# A nanobody against a Sphingomonas DUF4440 protein

The binder covers a surface made of a helix, neighbouring strands and several loops on a DUF4440 domain-containing protein from Sphingomonas. Every structure and binding effect described here is inferred by computation, not observed in an experiment.

Target sequence: MTPAESAIRTARLHWNAAISAGDVEGVVGPITRDCVLVPAGGEPLVGRPAIVRAWRRLLAEGGRFVREVERVEAGEGVAAEIGRWRSDAGLAGTYFAEWREGGEGWRCSRELYVQLEG

Starting nanobody: QVQLVESGGGLVQAGGSLRLSCAASGFTISKYITHWYRQAPGKEREWVAAISRSGDKTHYADSVKGRFTISRDNAKNTVYLQMNSLKPEDTAVYYCNVRKGILLSPDDDYWGQGTQVTVSS

Here is the predicted structure of the unmutated complex.
């Protein structure tokens, strides 16, 4: 396992723990300022403020979900992640993510969700 | 087309009960997460309750926990909100909301037109 892959898997574990705890600050900390999140069946959430609002709404409603990393491919300062997700509401699917390495470490810059169950 | 129609609102005295219904047409409501929201005059819309697709998990706002119960009836394509021990603070228009997935903007949700609940002291 490369150092980049190890760092990204660790960040995802911490991110999942923040979601489980309802920790809004921890949930939005791992993203870049210009991150784009594409939810399944919805419009892209462009930029940190839009993504923060979506997370606050989910957590305020008691919603929880987990991502499980399947594969990370790291290049020079950029990485791709593929995994599966499931929610406590019975929804599930796959996701794709892009990570960028900066001065403060790796942060997620893109996430795309595909719903397969539900 | 997808339609959500709330009903069961009305005027009730404090301590009373009402049951709200959200009837869906154009789709099978039990395939989606369903929520109840409410909006009091001059306030922002607030979340009240949620029921999972399977119906095995429910969630409630702290302000209604123990008094309200969300449920579903698959045969009638309908979700309910049983409201007991009503307080004047529960006065609001109540909205049914259907969500296709997670992390959606509210603009991507399906909303009903609302039903008025008025609780007199």
């Amino acid at each position: 396992m490369t150092p980049a892959e190890s760092a990204i898997r660790t960040a995802r574990l911490h991110w999942n723990a923040a979601i489980s705890a309802g920790d809004v600050e921890g949930v939005v900390g791992p993203i870049t300022r210009d991150c784009v999140l594409v939810p399944a069946g919805g419009e892209p959430l462009v930029g940190r403020p839009a993504i923060v609002r979506a997370w606050r709404r989910l957590l305020a409603e008691g919603g929880r979900f987990v991502r499980e990393v399947e594969r990370v491919e790291a290049g020079e300062g950029v990485a791709a992640e593929i995994g599966r997700w499931r929610s406590d509401a019975g929804l599930a699917g796959t996701y794709f993510a892009e990570w960028r390495e900066g001065g403060e470490g790796w942060r997620c810059s893109r996430e795309l969700y595909v719903q397969l169950e539900g | 087309q997808v339609q959500l129609v709330e009903s069961g609102g009305g005027l009730v005295q404090a301590g009373g009960s009402l049951r709200l219904s959200c009837a869906a047409s154009g789709f099978t409501i039990s395939k989606y997460i369903t929520h109840w929201y409410r909006q009091a005059p001059g306030k922002e819309r607030e979340w009240v309750a949620a029921i999972s697709r399977s119906g095995d998990k429910t969630h409630y706002a702290d302000s209604v926990k123990g008094r309200f119960t969300i449920s579903r009836d698959n045969a009638k394509n309908t979700v309910y909100l049983q409201m007991n021990s009503l307080k004047p603070e529960d006065t609001a228009v109540y909205y049914c909301n259907v969500r296709k997935g997670i992390l959606l903007s509210p603009d991507d949700d399906y909303w009903g037109q609302g039903t008025q609940v008025t609780v007199s002291s």

Residues are numbered sequentially along each chain, without an antibody numbering scheme. Every change is in the binder, and each mutant is built on and compared with the baseline, the best design so far.

## CDR3 and CDR1 along the helix

What does L104T do in CDR3? Predicted affinity increases, and this mutant becomes the baseline. Like leucine, threonine rests against target P39 and hydrogen bonds through its backbone to target R57. Elsewhere, binder K57 gains a hydrogen bond to the backbone of target D88. The local contacts do not explain the gain, though a smaller, more polar side chain may suit this spot.

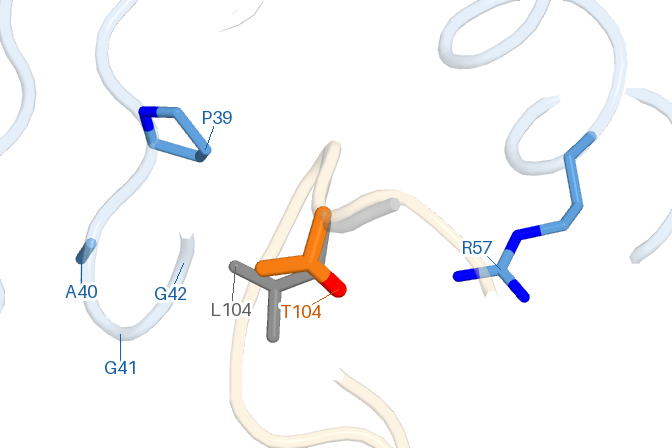
L104T near target P39 and R57, with the old side chain in gray, the new one in orange and target residues in blue. Here and below, any dashes link polar atoms that lie close in one sampled model; the text follows the consensus of the predictions, so the two can differ.

How does L103F fare next door? Computed binding goes down sharply, so leucine stays. It sits in a hydrophobic pocket formed by target L37, A54, W55, L58 and F65. The phenylalanine mutant cannot be placed reliably on the target, perhaps because the rigid ring fits that pocket poorly.

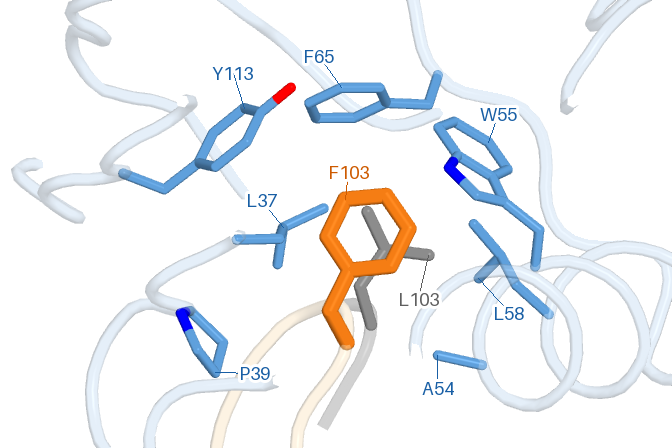
L103F with target L37, A54, W55, L58 and F65.

What follows from H35R in CDR1? It is predicted to diminish binding greatly and is dropped. Histidine lies against E61 on the target helix. Arginine could in principle pair with that acid, but no dependable binding arrangement emerges, suggesting that its long side chain is hard to accommodate.

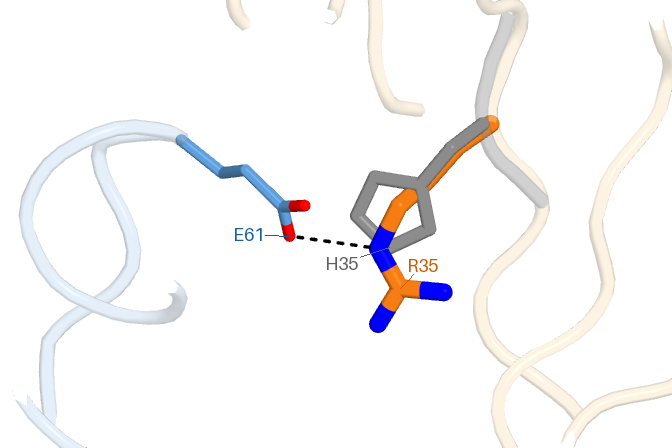
H35R beside target E61.

What about L103M? Predicted affinity decreases steeply, and leucine is retained. Methionine is also hydrophobic and similar in size, yet the model finds no convincing way to seat this mutant. The pocket around target W55 and L58 probably depends on leucine's branched shape as well as its nonpolar character.

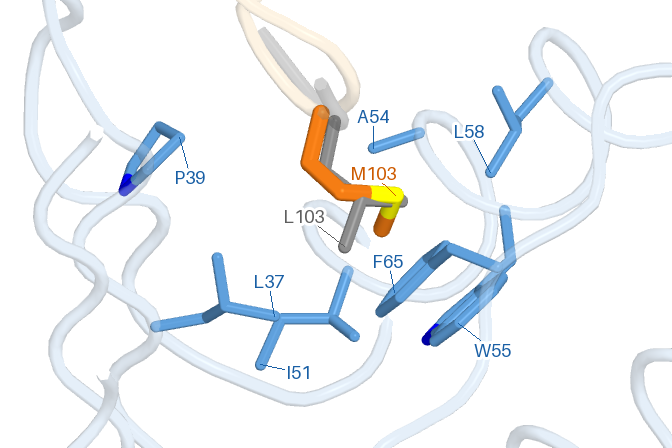
L103M with target L37, W55, L58 and F65.

Does S105A matter in CDR3? Computed binding is essentially unchanged, and the baseline stands. Serine and alanine both merely graze target L45 and R57, so the serine hydroxyl appears to contribute little.

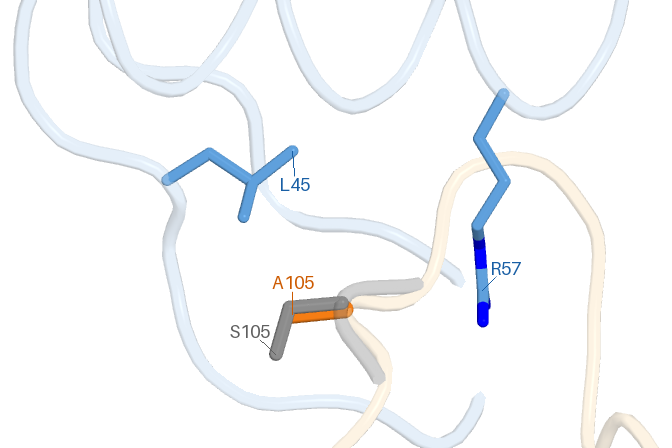
S105A near target L45 and R57.

## CDR2 and CDR3 at the helix and loops

How does K57N in CDR2 affect the design? Predicted affinity holds about steady, and the change is not kept. The binder's lysine leans on target D88 and hydrogen bonds to its backbone. Asparagine preserves the bond without the packing, which suggests that neither lysine's length nor its charge is essential.

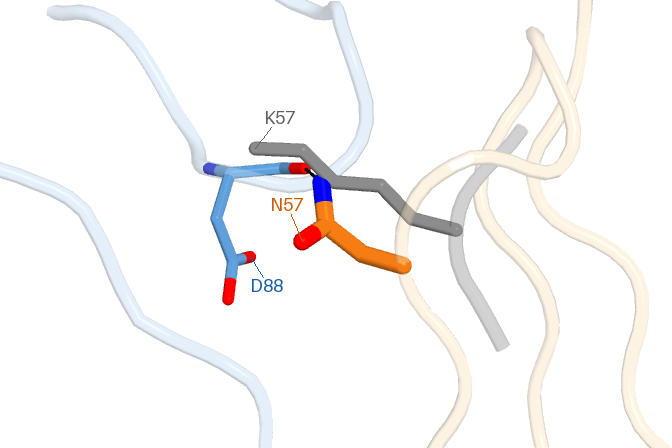
Binder K57N beside target D88.

What happens with R99N in CDR3? Computed binding goes down, so arginine remains. It forms a salt bridge with target E61 while lying against the similarly charged target R57. Asparagine removes that repulsion but offers E61 only a neutral hydrogen bond. Binder H35 gains a hydrogen bond to E61, while binder D108 loses its hold on target G42 and E43. The salt bridge seems worth the nearby positive charge.

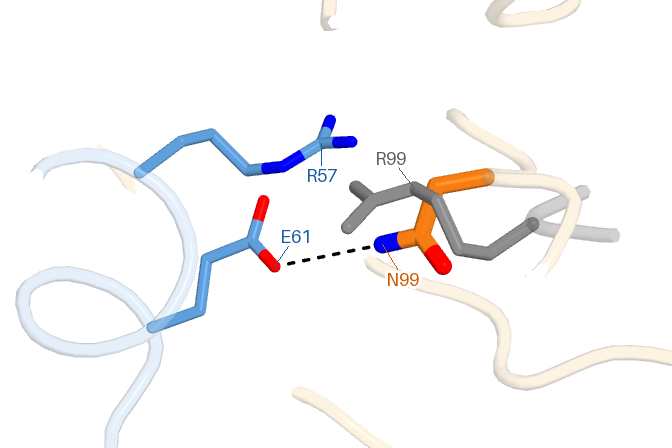
R99N with target R57 and E61.

And S105R? This change is predicted to boost binding and joins L104T in the baseline. Where serine hardly reaches the target, arginine packs against target L45, and its backbone hydrogen bonds to target R57. In CDR2, R53 gains a backbone hydrogen bond with target A89 and contact with G90, while binder K57 loses its bond to target D88. Since alanine makes no difference here, arginine's reach is a plausible cause.

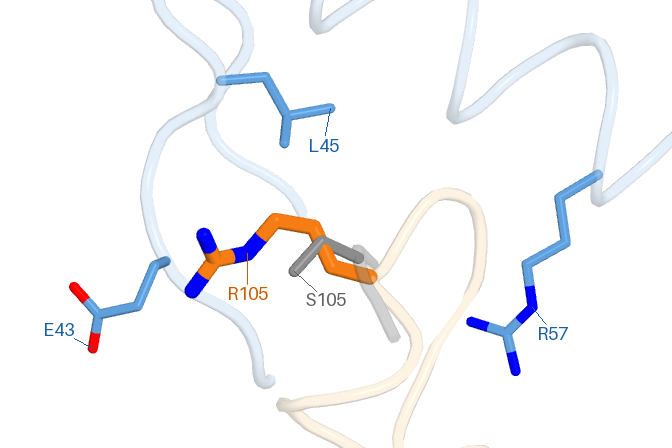
S105R with target E43, L45 and R57.

What is the effect of S52F in CDR2? Predicted affinity decreases markedly, and serine is kept. Serine sits against target A89, whereas phenylalanine touches both D88 and A89. Binder Y37 gains a hydrogen bond to target R57, but binder R53 loses its backbone bond with A89, and binder I33 parts from target L91. The bulky ring may push CDR2 out of register with the target loop.

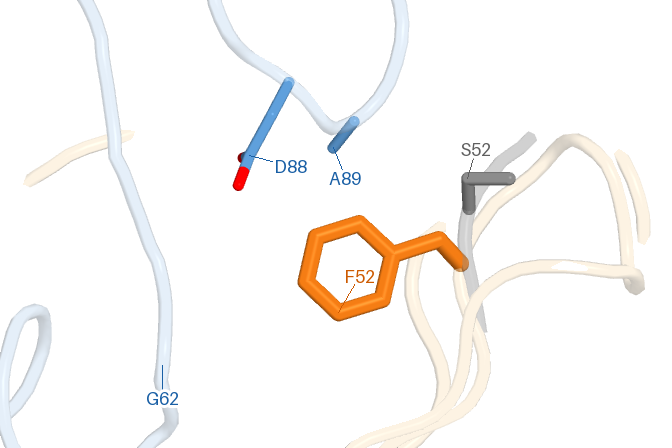
S52F near target D88 and A89.

## The strands and their neighbouring loops

How does I102M perform in CDR3? It is predicted to diminish binding and is set aside. Isoleucine rests on target F65 and W85, and methionine extends the contact to L58, S87 and L91. Touching more residues need not mean fitting better: the stiffer, branched isoleucine may hold this loop more firmly against the aromatic rings.

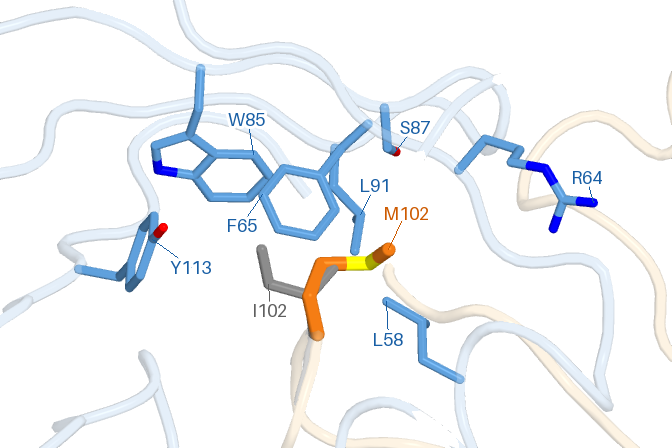
I102M with target L58, F65, W85, S87 and L91.

What does R53Y bring to CDR2? Computed binding goes down a long way, so arginine stays. R53 makes a backbone-to-backbone hydrogen bond with target A89, bonds to the backbone of G90, and packs against G90, L91 and G118. Tyrosine covers much the same surface but makes neither bond. These exposed backbone groups appear to need a hydrogen-bonding partner, for which packing alone cannot substitute.

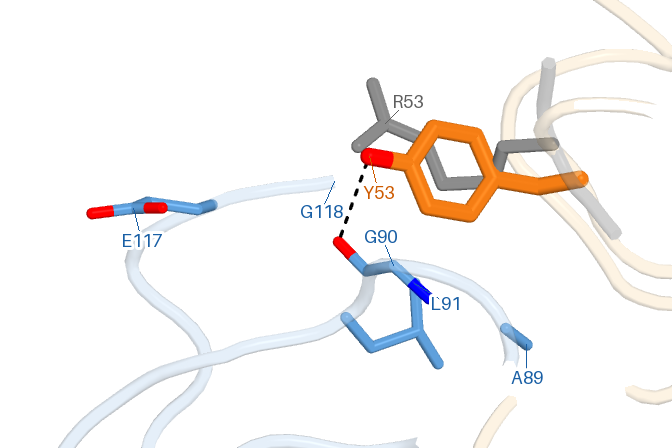
R53Y with target A89, G90, L91 and G118.

Where does D108Q in CDR3 lead? Predicted affinity decreases substantially, and the mutant is discarded. Aspartate lies against target G42 and hydrogen bonds to the backbone of E43. Glutamine keeps both interactions and also packs against E43. Elsewhere, binder R53 trades packing on target G90 for a hydrogen bond to the backbone of G118, and binder I102 reaches target S87. These shifts do not account for so large a loss.

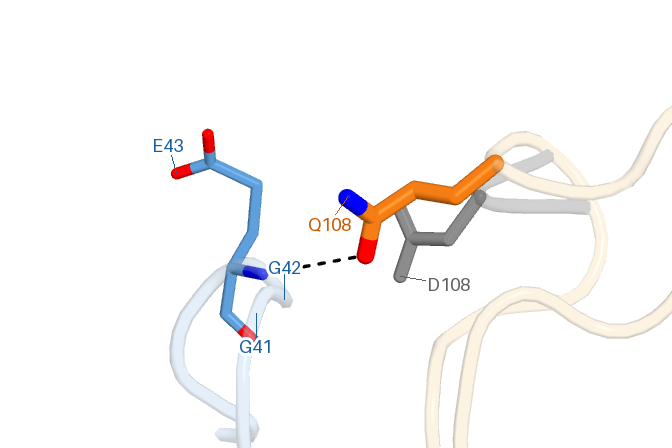
D108Q with target G41, G42 and E43.

What of D108H at the same position? It is predicted to diminish binding severely, leaving aspartate in place. With histidine, the modelled complex is too uncertain for its contacts to be read. Both replacements are larger than aspartate and lack its negative charge, so either property could matter beside this glycine-rich target loop.

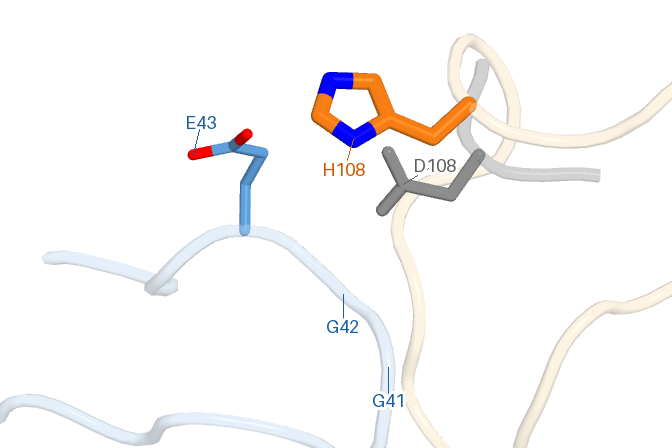
D108H with target G41, G42 and E43.

## Around the helix and its pocket

What does D109G do in CDR3? Computed binding goes up, and the change enters the baseline. Aspartate forms a salt bridge with target R57, while glycine has no lasting contact with the target. Binder G101 gains a backbone hydrogen bond to target Q115, binder H59 comes against target E61, and binder R99 no longer presses on target R57. Glycine's flexibility may let CDR3 settle in a way that outweighs the lost salt bridge.

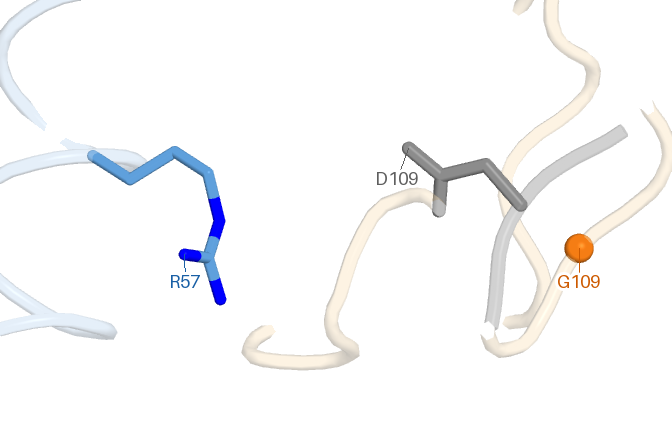
D109G near target R57.

How does L103V compare? Predicted affinity decreases heavily, and leucine stays. The valine mutant yields no trustworthy placement on the target. Valine is branched but shorter, and probably cannot fill the space between target L37, W55 and F65. Together with phenylalanine and methionine, it points to a pocket that is selective for shape.

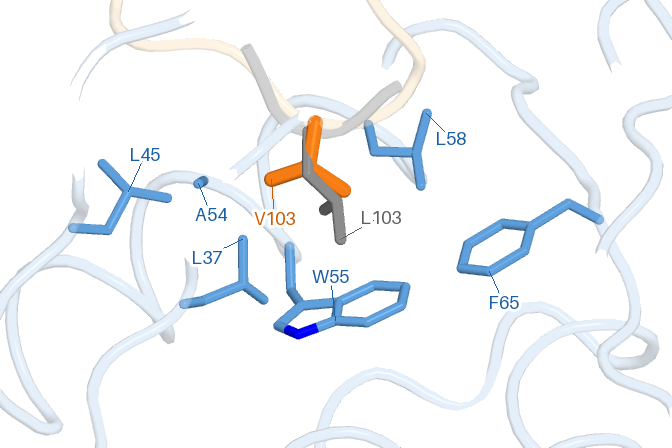
L103V with target L37, A54, W55, L58 and F65.

What results from H35K in CDR1? Computed binding goes down sharply, so histidine is retained. Lysine turns the packing contact with target E61 into a salt bridge, but binder G101 loses its bond to target Q115, and binder I102 loses contact with target Y113. As with arginine, a long, positively charged side chain seems ill suited here, possibly because it disturbs the seating of CDR3.

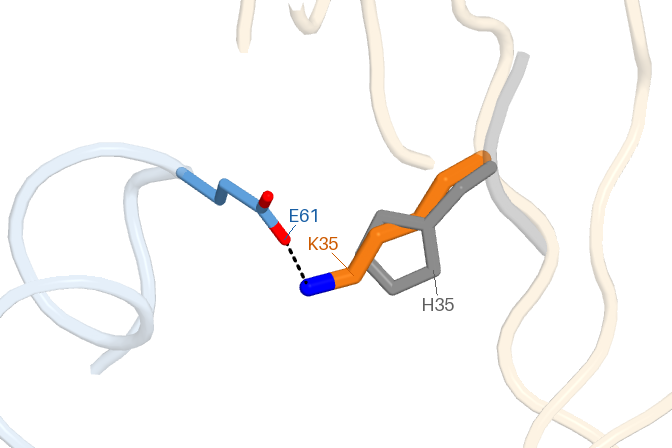
H35K beside target E61.

## The whole interface

The best design carries L104T, S105R and D109G. Its predicted affinity is far higher than that of the starting nanobody, and its interface is modelled with confidence.

Final nanobody: QVQLVESGGGLVQAGGSLRLSCAASGFTISKYITHWYRQAPGKEREWVAAISRSGDKTHYADSVKGRFTISRDNAKNTVYLQMNSLKPEDTAVYYCNVRKGILTRPDDGYWGQGTQVTVSS

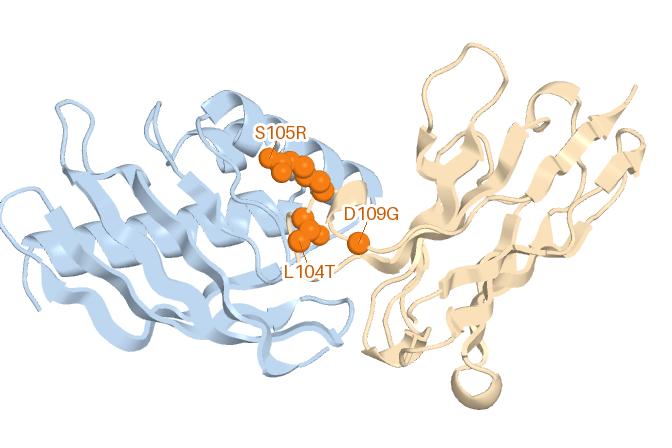
The final complex, with the target in pale blue, the binder in pale orange and side chains that differ from the start as orange spheres.

The predictions favor a hydrophobic core with a precise shape: binder L103 in the pocket of target L37, A54, W55, L58 and F65, and the branched I102 against target F65, W85 and Y113. Around target E61, they favor the compact H35 and the salt-bridging R99, accompanied by binder Y37, W47 and H59, which are not varied here.

At the edges, the models prefer a small residue at binder position 52, arginine at 53 to bond with the target backbone, and aspartate at 108 beside target G42 and E43. They also favor threonine at 104, a long arginine at 105 reaching target E43 and L45, and glycine at 109. Binder position 57 tolerates either lysine or asparagine.

The predictions argue against reshaping the side chains at 102 and 103, long basic residues at 35, aromatic rings at 52 or 53, and neutral replacements at 99 or 108. Extra contacts or salt bridges count for little in these models when they come at the expense of backbone hydrogen bonds nearby.